The target is acetylxylan esterase from a Sordariomycetes fungus, or possibly one domain of it. The binder, an 82-residue miniprotein, sets its strands against a site made mostly of loops.

Target sequence: MKPLSLATIFLVGASTATSDQCQPQNCTDVHVFLVRGTNEAYPGDSVSIAKAICDDWKDCSWSSVQYPASFRPTYCSSLHAGIEALSTTVSNYSERFPQANLVLSGFSQGGQIVGDYLGRGGGQQPGATGCKQKTNPPLDPGSEVGQKIVAALMYVSPRHAANQTYNLLVGERFKSGWPREGKQLESLNRWTKILRDYCNMEDPACAGGDDWTAHTSYFELYPADAAQFVRFALCA

Starting binder: MIRFRIETEDGDVIETEVDPDDSAMPLTPNEMLVAVNVYQPDIPLEDRAWFVFFVYRDENGDWVAEQVTGNKKVVKVEVEVD

In silico complex, binder last:
């Protein structure tokens, strides 16, 4: 008997593969935690990201983390409050809704908070006028809460590190003024498969550029990419 | 115009100015973020000094600056707005 023709095998197994389709009814509750940037009015402009993600899911909701989002009284006091608030809110939601799929999305200061929550925060902020951030431990990806985090999006992070596989856009080869390194990078990189880091090279905060419009344009340009990434994470 | 005198930990003194319409992002009427990219035509673009400052009015109404980030550590900075 001749083996099945390659054309016949390819036609049977090709574009009809179930891996290309996601069934919304196969996915459970999705919740998006938003972390604002500095001085953004609550709930922040990243609501556009949450809405784009939620358009794909019948049972999807979002919330914005309540924290100062400020340089005052110090940047580090706001960071600490944000990390604590994110941790508490995520844990409480995970306990109340044990089957929920959790998505984190942080912009600017909030991008740093997401990275610090997952990968360990702390240390001396840049410059002699910088503050010292209180250390927090990394989140274990194997923990009960950690297993439920299916995507974490960092926009224009002040801790952006060059050449990470989860880096996007033309800023992927550039670094911030205080890139994540050592234990903080190692711990964050345990999350590599669920991370996205959005950074354009012209952005002052994440890449050392000089165009603040690059810093504020992400919510108009990339909601579809964020939604697609979450779809991929839940349906792969 | 916003003018800076920047002293780095490696001993450099940098005097430069930026156009706030291009390089500043207002946060409140008395607070802004200012991106400073130093004009250094003899240095490759990726190696040129750059900074982000938080520029604000203090309790005396004077403009002051604090480094937020940058590729060189600042030990002293003076700012003049207008």
């Amino acid at each position: 008997m001749k083996p099945l023709s390659l054309a016949t095998i390819f036609l049977v197994g090709a574009s009809t593969a179930t891996s290309d389709q996601c069934q919304p009814q196969n996915c459970t509750d999705v919740h998006v935690f938003l972390v604002r940037g500095t001085n953004e009015a609550y709930p922040g402009d990243s609501v556009s990201i949450a809405k784009a993600i939620c358009d794909d899911w019948k049972d999807c909701s979002w919330s914005s983390v309540q924290y100062p989002a400020s340089f005052r009284p110090t940047y580090c006091s706001s960071l600490h409050a944000g990390i604590e608030a994110l941790s508490t809110t995520v844990s409480n939601y995970s306990e109340r809704f044990p089957q929920a799929n959790l998505v984190l999305s942080g912009f600017s200061q909030g991008g740093q908070i997401v990275g610090d929550y997952l990968g360990r925060g702390g240390g001396q902020q840049p410059g002699a006028t910088g503050c010292k951030q209180k250390t927090n431990p990394p989140l274990d990806p194997g923990s009960e809460v950690g297993q439920k985090i299916v995507a974490a999006l960092m926009y224009v992070s002040p801790r952006h590190a060059a050449n990470q596989t989860y880096n996007l856009l033309v800023g992927e080869r550039f670094k911030s003024g205080w890139p994540r390194e050592g234990k903080q990078l190692e711990s964050l990189n345990r999350w590599t498969k669920i991370l996205r880091d959005y950074c354009n090279m012209e952005d002052p905060a994440c890449a050392g550029g000089d165009d603040w419009t690059a810093h504020t344009s992400y919510f108009e340009l990339y909601p579809a990419d964020a939604a697609q990434f979450v779809r991929f994470a839940l349906c792969a | 115009m916003i003018r800076f005198r920047i002293e780095t930990e490696d001993g450099d003194v940098i005097e430069t100015e930026v156009d706030p319409d291009d390089s500043a992002m207002p946060l409140t009427p008395n607070e802004m973020l200012v991106a400073v990219n130093v004009y250094q035509p003899d240095i490759p673009l990726e190696d040129r000094a750059w900074f982000v400052f938080f520029v604000y009015r203090d309790e005396n109404g004077d403009w002051v600056a604090e480094q937020v980030t940058g590729n060189k550590k600042v030990v002293k900075v003076e700012v003049e707005v207008d």

The site includes the target's aromatic Phe71 and Trp212, basic Arg72, acidic Asp210 and Asp211, and several glycines. All structures and binding outcomes here are computed predictions, and none comes from an assay. Each variant makes swaps in the current lead, which at first is the starting binder.

Q: What does E31N/A35L/E66D do? Binder Glu31 forms a salt bridge with target Arg72, Ala35 sits against target Pro204 and Trp212, and Glu66 meets target Thr129.

A: It is predicted to weaken binding greatly, leaving no reliable docking arrangement, and is dropped. Leucine may crowd a tight space and asparagine cannot keep the salt bridge, but neither effect is isolated.

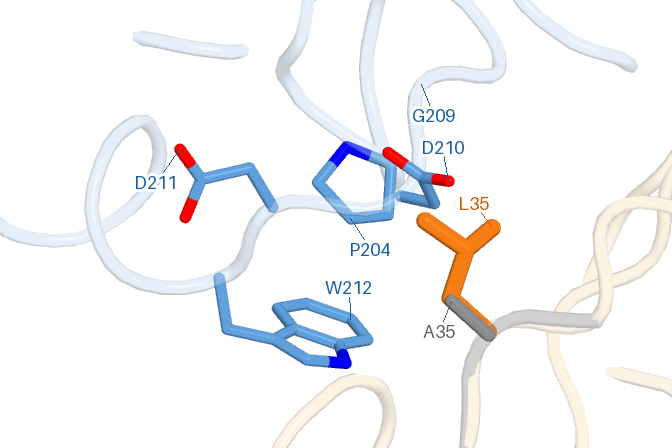
A35L is laid onto the earlier pose near target Pro204 and Trp212, with the old side chain gray, the new orange and target residues blue. In every panel, a dashed line is a polar contact in that particular model; only those that persist from model to model count as bonds in the text.

Q: What about V75I, where the binder's valine grazes target Ala128?

A: Predicted binding is essentially unchanged, so valine stays. Isoleucine makes the same marginal contact.

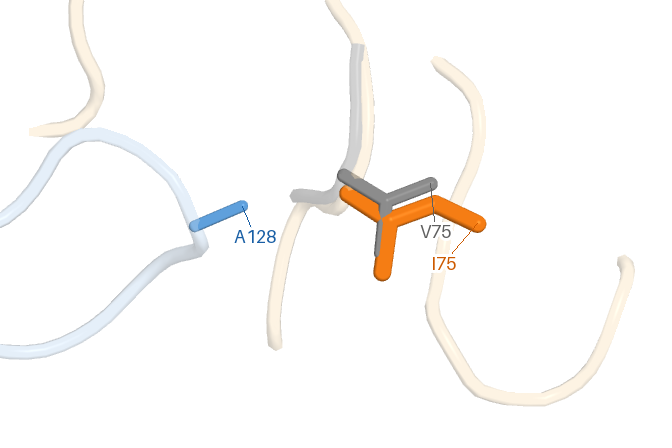
V75I is shown beside target Ala128.

Q: Binder Asp22, in a loop, just brushes target Asp210. How does D22K fare?

A: It is predicted to strengthen binding and becomes the current lead. Lys22 lies against target Asp210 and Asp211, forming a salt bridge with the former and a backbone hydrogen bond with target Trp212. Removing a negative charge beside two aspartates probably relieves repulsion.

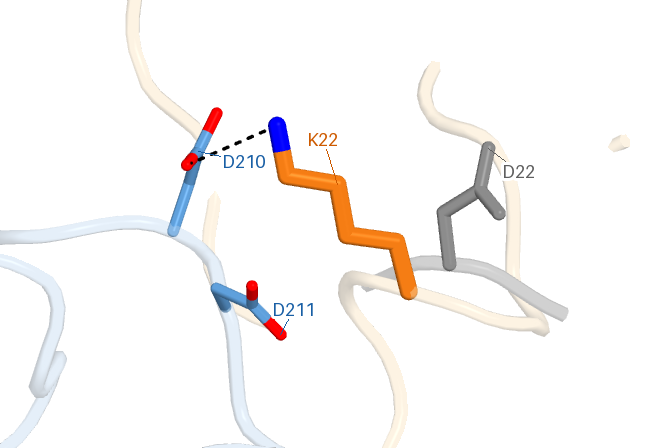
D22K is shown with target Asp210 and Asp211.

Q: What follows from L27H/E31V/A35I? Binder Leu27 contacts target Asn39 and Phe71, Glu31 pairs with target Arg72, and Ala35 meets target Pro204, Asp210 and Trp212.

A: The set is predicted to be very harmful and is dropped. The binder cannot be placed with confidence. Again a lost charge pair accompanies a bulkier residue 35, so either could be responsible, as could His27.

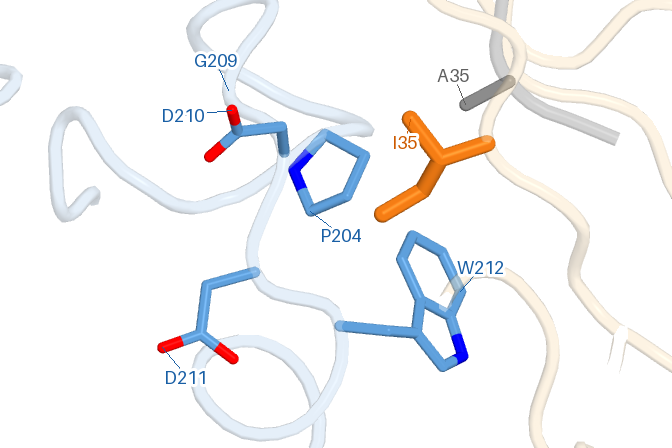
A35I appears among target Pro204, Asp210 and Trp212.

Q: Binder Ser23 hydrogen-bonds to the backbone of target Asp210 and, through its own backbone, to target Trp212. What does S23R do?

A: It is predicted to be harmless but no better, and is not kept. Arg23 gains a salt bridge to target Asp210 while binder Lys22 loses its own, apparently an even trade.

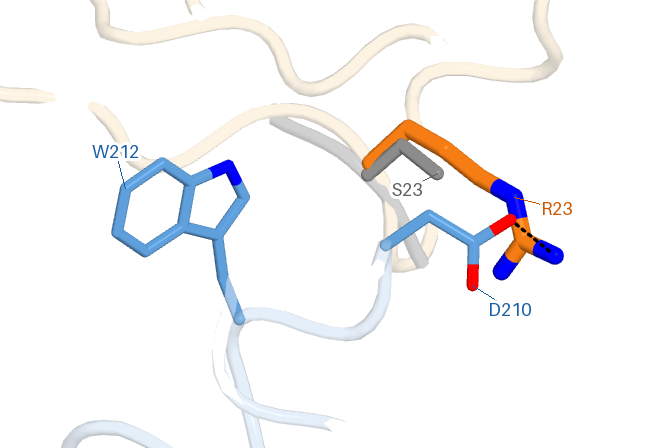
S23R is drawn with target Asp210 and Trp212.

Q: And A24N, at a binder alanine that skims target Trp212?

A: This swap is predicted to weaken binding, so alanine stays. Asparagine adds no contact, while binder Ser23 and Ala35 lose theirs with target Asp210, suggesting a local shift.

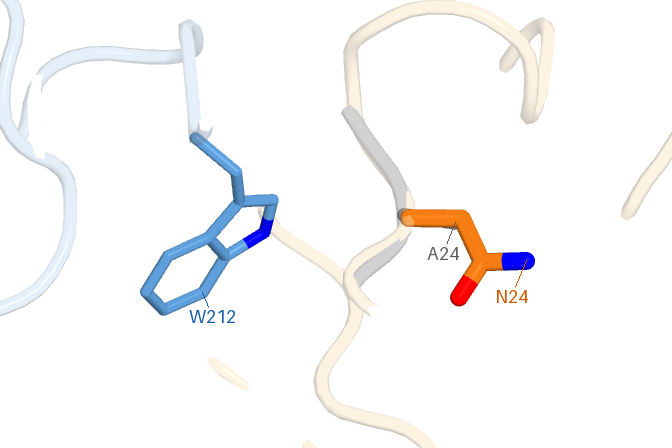
A24N is shown beside target Trp212.

Q: How does K22N/T28S/N37K compare? Binder Lys22 pairs with target Asp210, Thr28 grazes target Asn39, and Asn37 bonds to the backbone of target Gly208 and touches Asp210.

A: Predicted binding holds level, and the current lead stands. Lys37 keeps the asparagine's contacts, Ser28 has no lasting contact, and Asn22 retains only the backbone bond to target Trp212. Avoiding an acid at binder position 22 may matter more than the salt bridge.

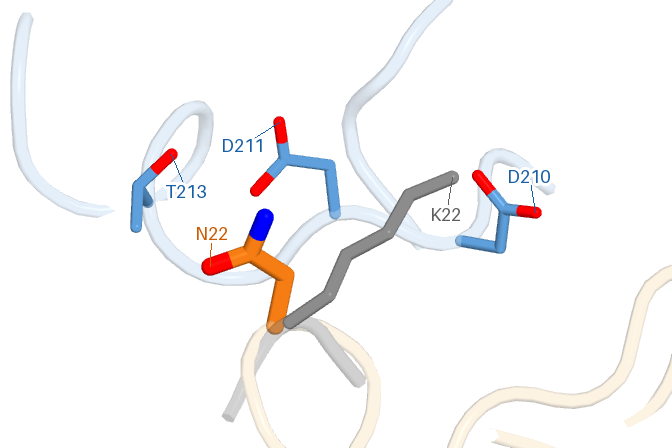
K22N appears with target Asp210, Asp211 and Thr213.

Q: What comes of S23L/W50F/V52I? Binder Ser23 bonds to target Asp210, Trp50 covers target Ser176, Gly177 and Gly208, and Val52 rests on target Pro204 and Trp212.

A: Together they are predicted to be helpful, and all are carried forward. Leu23 trades that hydrogen bond for packing, Phe50 and Ile52 keep the same partners, and the salt bridge from binder Lys22 moves to target Asp211. A snugger fit is plausible, but no single swap can be credited.

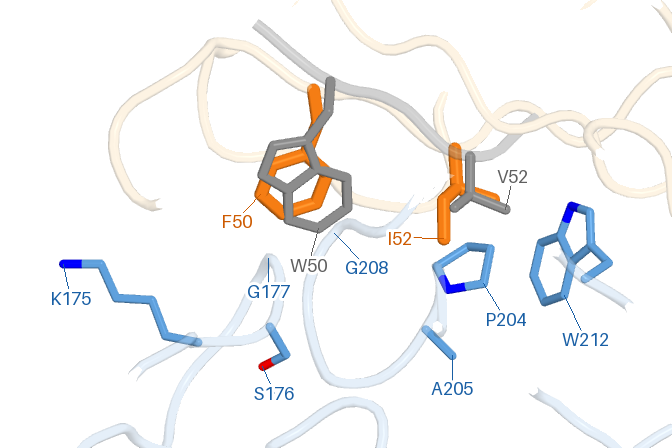
W50F and V52I are drawn with target Ser176, Gly177, Pro204, Gly208 and Trp212.

Q: What does N37R do, given that binder Asn37 bonds to target Gly208 and touches Asp210?

A: No real change in binding is predicted, and it is not kept. Arginine preserves the bond and leans on target Gly209 instead of Asp210, seemingly an equal exchange.

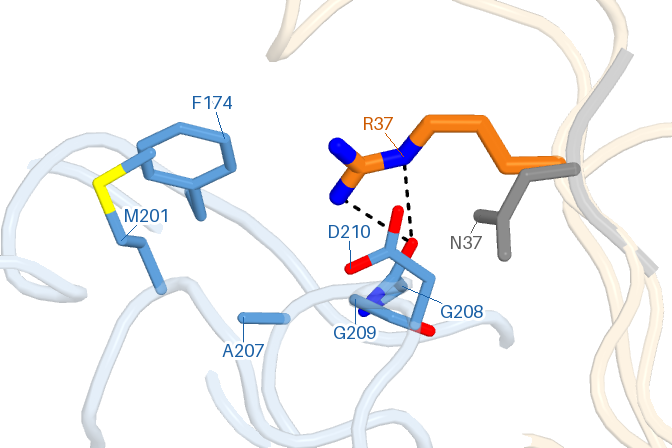
N37R is shown near target Gly208, Gly209 and Asp210.

Q: Binder Phe50 lies across target Ser176, Gly177 and Gly208. What happens with F50H?

A: Histidine is predicted to strengthen binding and enters the current lead. It touches only Gly208, but binder Ile52 gains target Ala205, and binder Gln67 bonds to the backbone of target Gly127. The smaller ring may let neighboring strands settle differently.

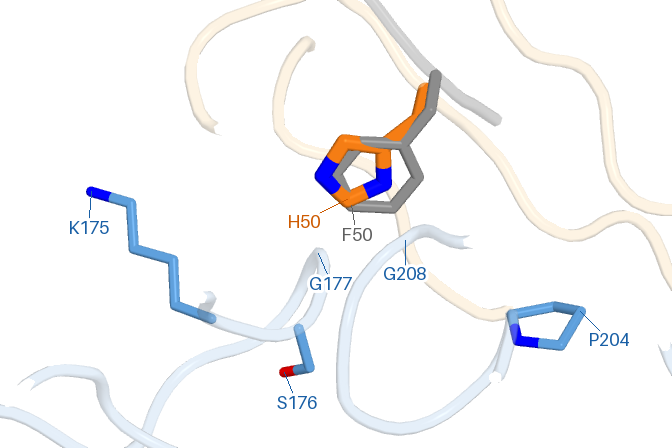
F50H appears with target Ser176, Gly177 and Gly208.

Q: What about L23S/N37R/H50F? Binder Leu23 rests on target Asp210, Asn37 now bonds to the backbone of target Gly209, and His50 touches target Gly208.

A: The combination is predicted to be helpful and becomes the current lead. Ser23 regains its bond to target Asp210, Phe50 recovers its wider footprint, and Arg37 bonds to the backbones of target Met201, Ala207 and Gly208, as suits a side chain rich in hydrogen-bond donors. Only Ser23 distinguishes this from the earlier N37R variant, so serine appears to help in this setting.

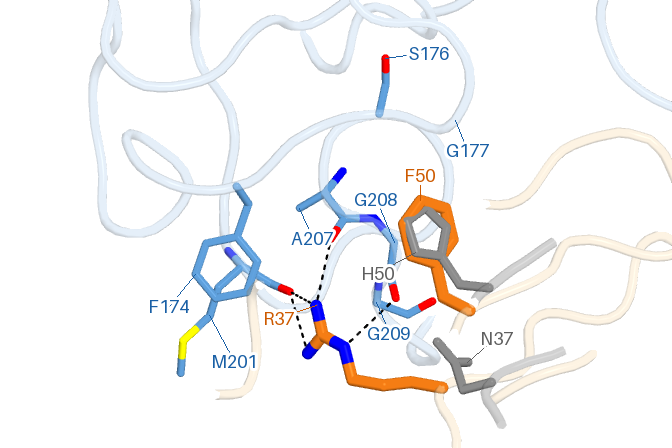
N37R and H50F are shown with target Ser176, Gly177, Met201, Ala207 and Gly208.

Q: How does K22H/S23A/I52W fare? Binder Lys22 and Ser23 both engage target Asp210, while Ile52 meets target Pro204 and Trp212.

A: It is predicted to weaken binding and is dropped. His22 bonds to target Asp211 and Trp52 adds contacts with target Pro204 and Ala205, but the salt bridge and hydrogen bond to Asp210 vanish. That loss, or tryptophan's bulk, may outweigh the gains.

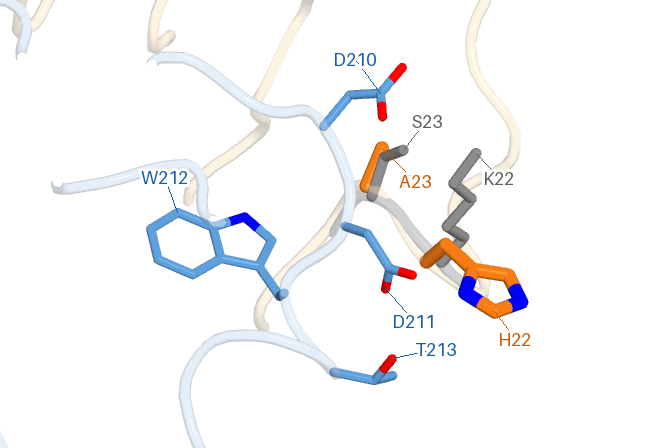
K22H and S23A are drawn beside target Asp210, Asp211 and Trp212.

Q: What does L45E/E46P/K76E change? Binder Leu45 touches target Phe174 and Met201, Glu46 also meets Phe174, and Lys76 has no lasting partner.

A: The swaps are predicted to be harmless, without benefit, and are not kept. Glu45 and Pro46 both still reach target Phe174, with Met201 lost and Arg173 gained, so this binder loop seems tolerant.

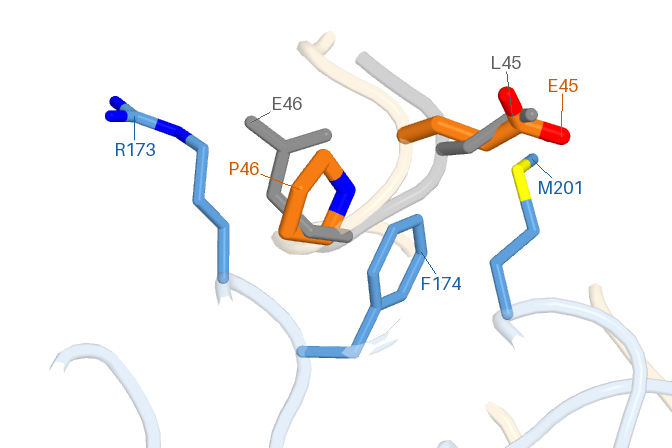
L45E and E46P appear with target Arg173, Phe174 and Met201.

Q: And V34T/R37L/T69Y? Binder Val34 grazes target Trp212, Arg37 bonds to target backbone, and Thr69 brushes target Pro126, Gly177 and Trp178.

A: Binding is predicted to weaken sharply, so the current lead stands. Thr34 stays marginal and Tyr69 gains hydrogen bonds around target Gly177, but Leu37 only rests on target Asp210. Losing arginine's bonds is a likely cause, though not an isolated one.

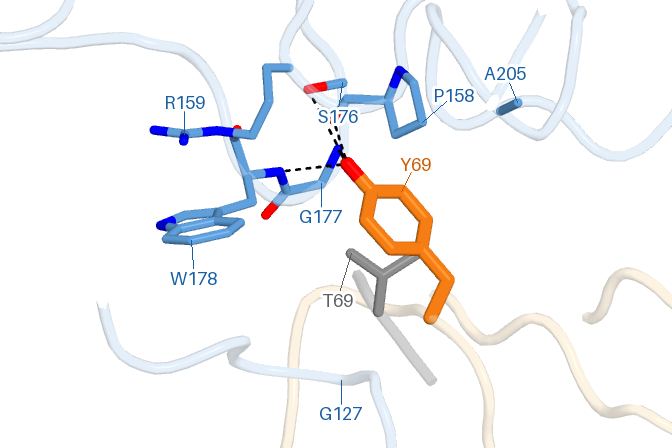
T69Y is shown with target Pro158, Ser176, Gly177 and Trp178.

Q: Binder loop residues Asp21, Ile43 and Ala49 make no consistent target contact. What does D21A/I43K/A49P do?

A: Its predicted effect is neutral, and it is not kept. The replacements also stay off the target, which probably explains why.

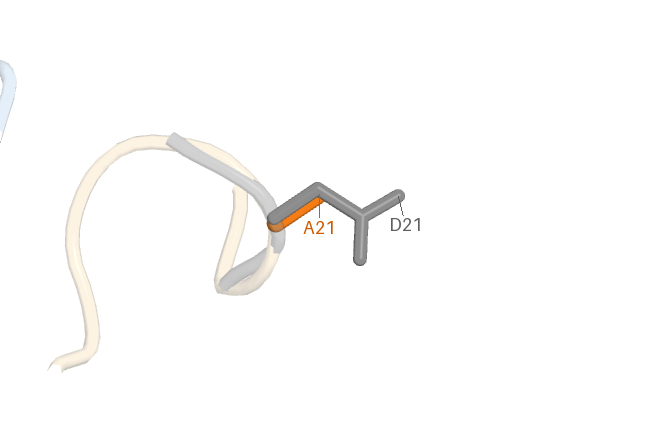
D21A is shown with no target residue near enough to draw.

Q: What results from F50Q/I52Y/V68L? Binder Phe50 covers target Ser176, Gly177 and Gly208, Ile52 meets target Pro204 and Trp212, and Val68 skims target Pro126 and Gly127.

A: This variant is predicted to be very harmful and is dropped. Gln50 keeps only target Gly208 and Tyr52 only target Trp212, though Leu68 gains a backbone bond to target Gly127. Because histidine at 50 did well with equally little contact, a poor fit at 52 may matter more.

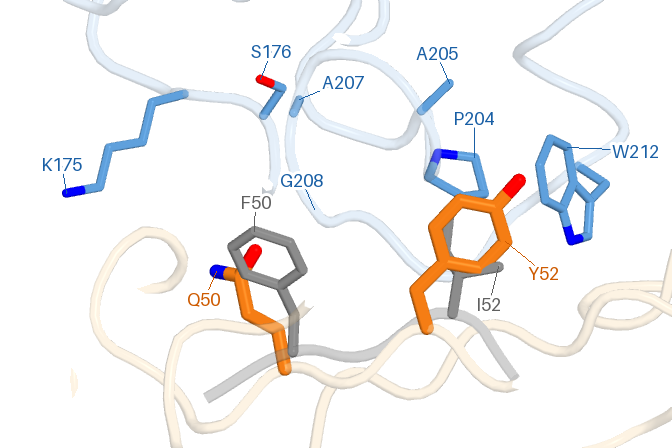
F50Q and I52Y are drawn with target Ser176, Pro204, Gly208 and Trp212.

Q: How about L27K/R37A/F50Q? Binder Leu27 rests on target Phe71, Arg37 bonds to target Met201, Ala207 and Gly208, and Phe50 spans target Ser176, Gly177 and Gly208.

A: These swaps are predicted to weaken binding greatly, and none is kept. Lys27 turns to target Thr38 and Asn39, Ala37 loses the hydrogen bonds, and Gln50 touches only target Gly208. Lost nonpolar packing and lost bonds may both contribute.

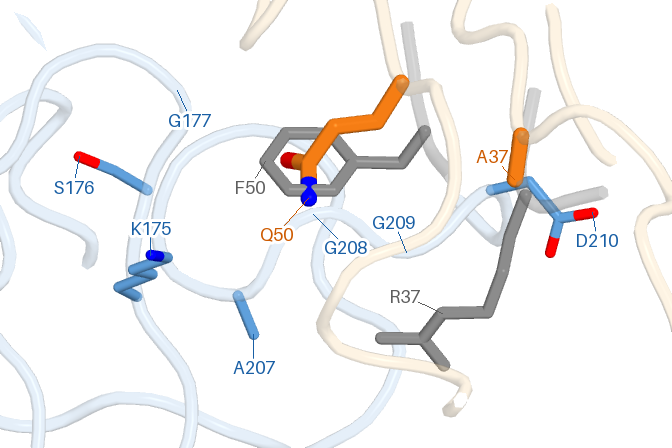
R37A and F50Q appear near target Ser176, Gly177, Ala207, Gly208 and Asp210.

Q: What does V68T do, where the binder's valine skims target Pro126 and Gly127?

A: It is predicted to leave binding much the same, so valine stays. Threonine is similar in size and likewise only brushes that target loop.

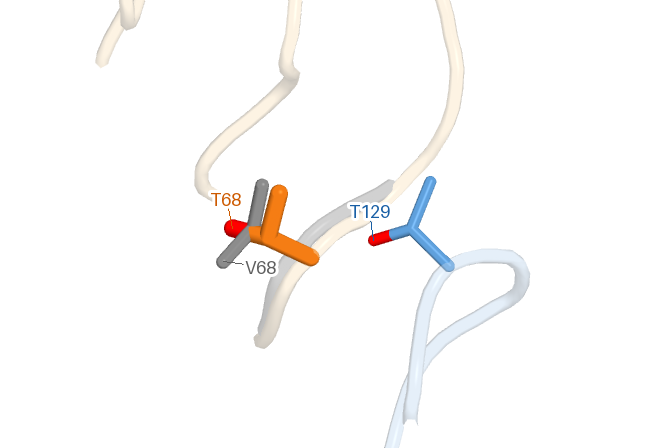
V68T is shown beside target Thr129.

The best design overall comes from the L23S/N37R/H50F variant. It differs from the start by D22K/N37R/W50F/V52I and is predicted, with a confidently modelled interface, to bind far better.

Final binder: MIRFRIETEDGDVIETEVDPDKSAMPLTPNEMLVAVRVYQPDIPLEDRAFFIFFVYRDENGDWVAEQVTGNKKVVKVEVEVD

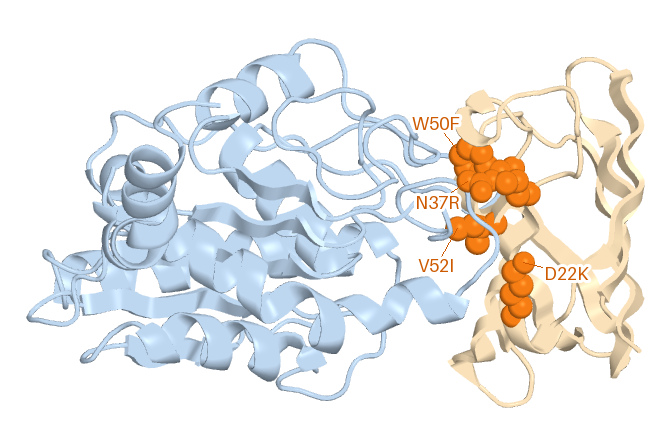
The whole final complex shows the target pale blue, the binder pale orange and the side chains that differ from the start as orange spheres.

The predictions favor a nonpolar center, with binder Met25, Leu27, Leu33, Ala35 and Ile52 covering target Phe71, Pro204 and Trp212. Around it they favor a non-acidic residue such as lysine at binder position 22, serine at 23 and arginine at 37 to hydrogen-bond with target backbone, and a modest ring, phenylalanine or histidine, at 50. Binder Glu31 appears worth keeping opposite target Arg72, while peripheral positions such as 45, 46, 68 and 75 tolerate some change.

They disfavor aspartate at binder position 22 and asparagine at 24. On the less certain evidence of combined swaps, they also disfavor polar residues at 27, bulk at 35, nonpolar residues at 37 and large aromatics at 52.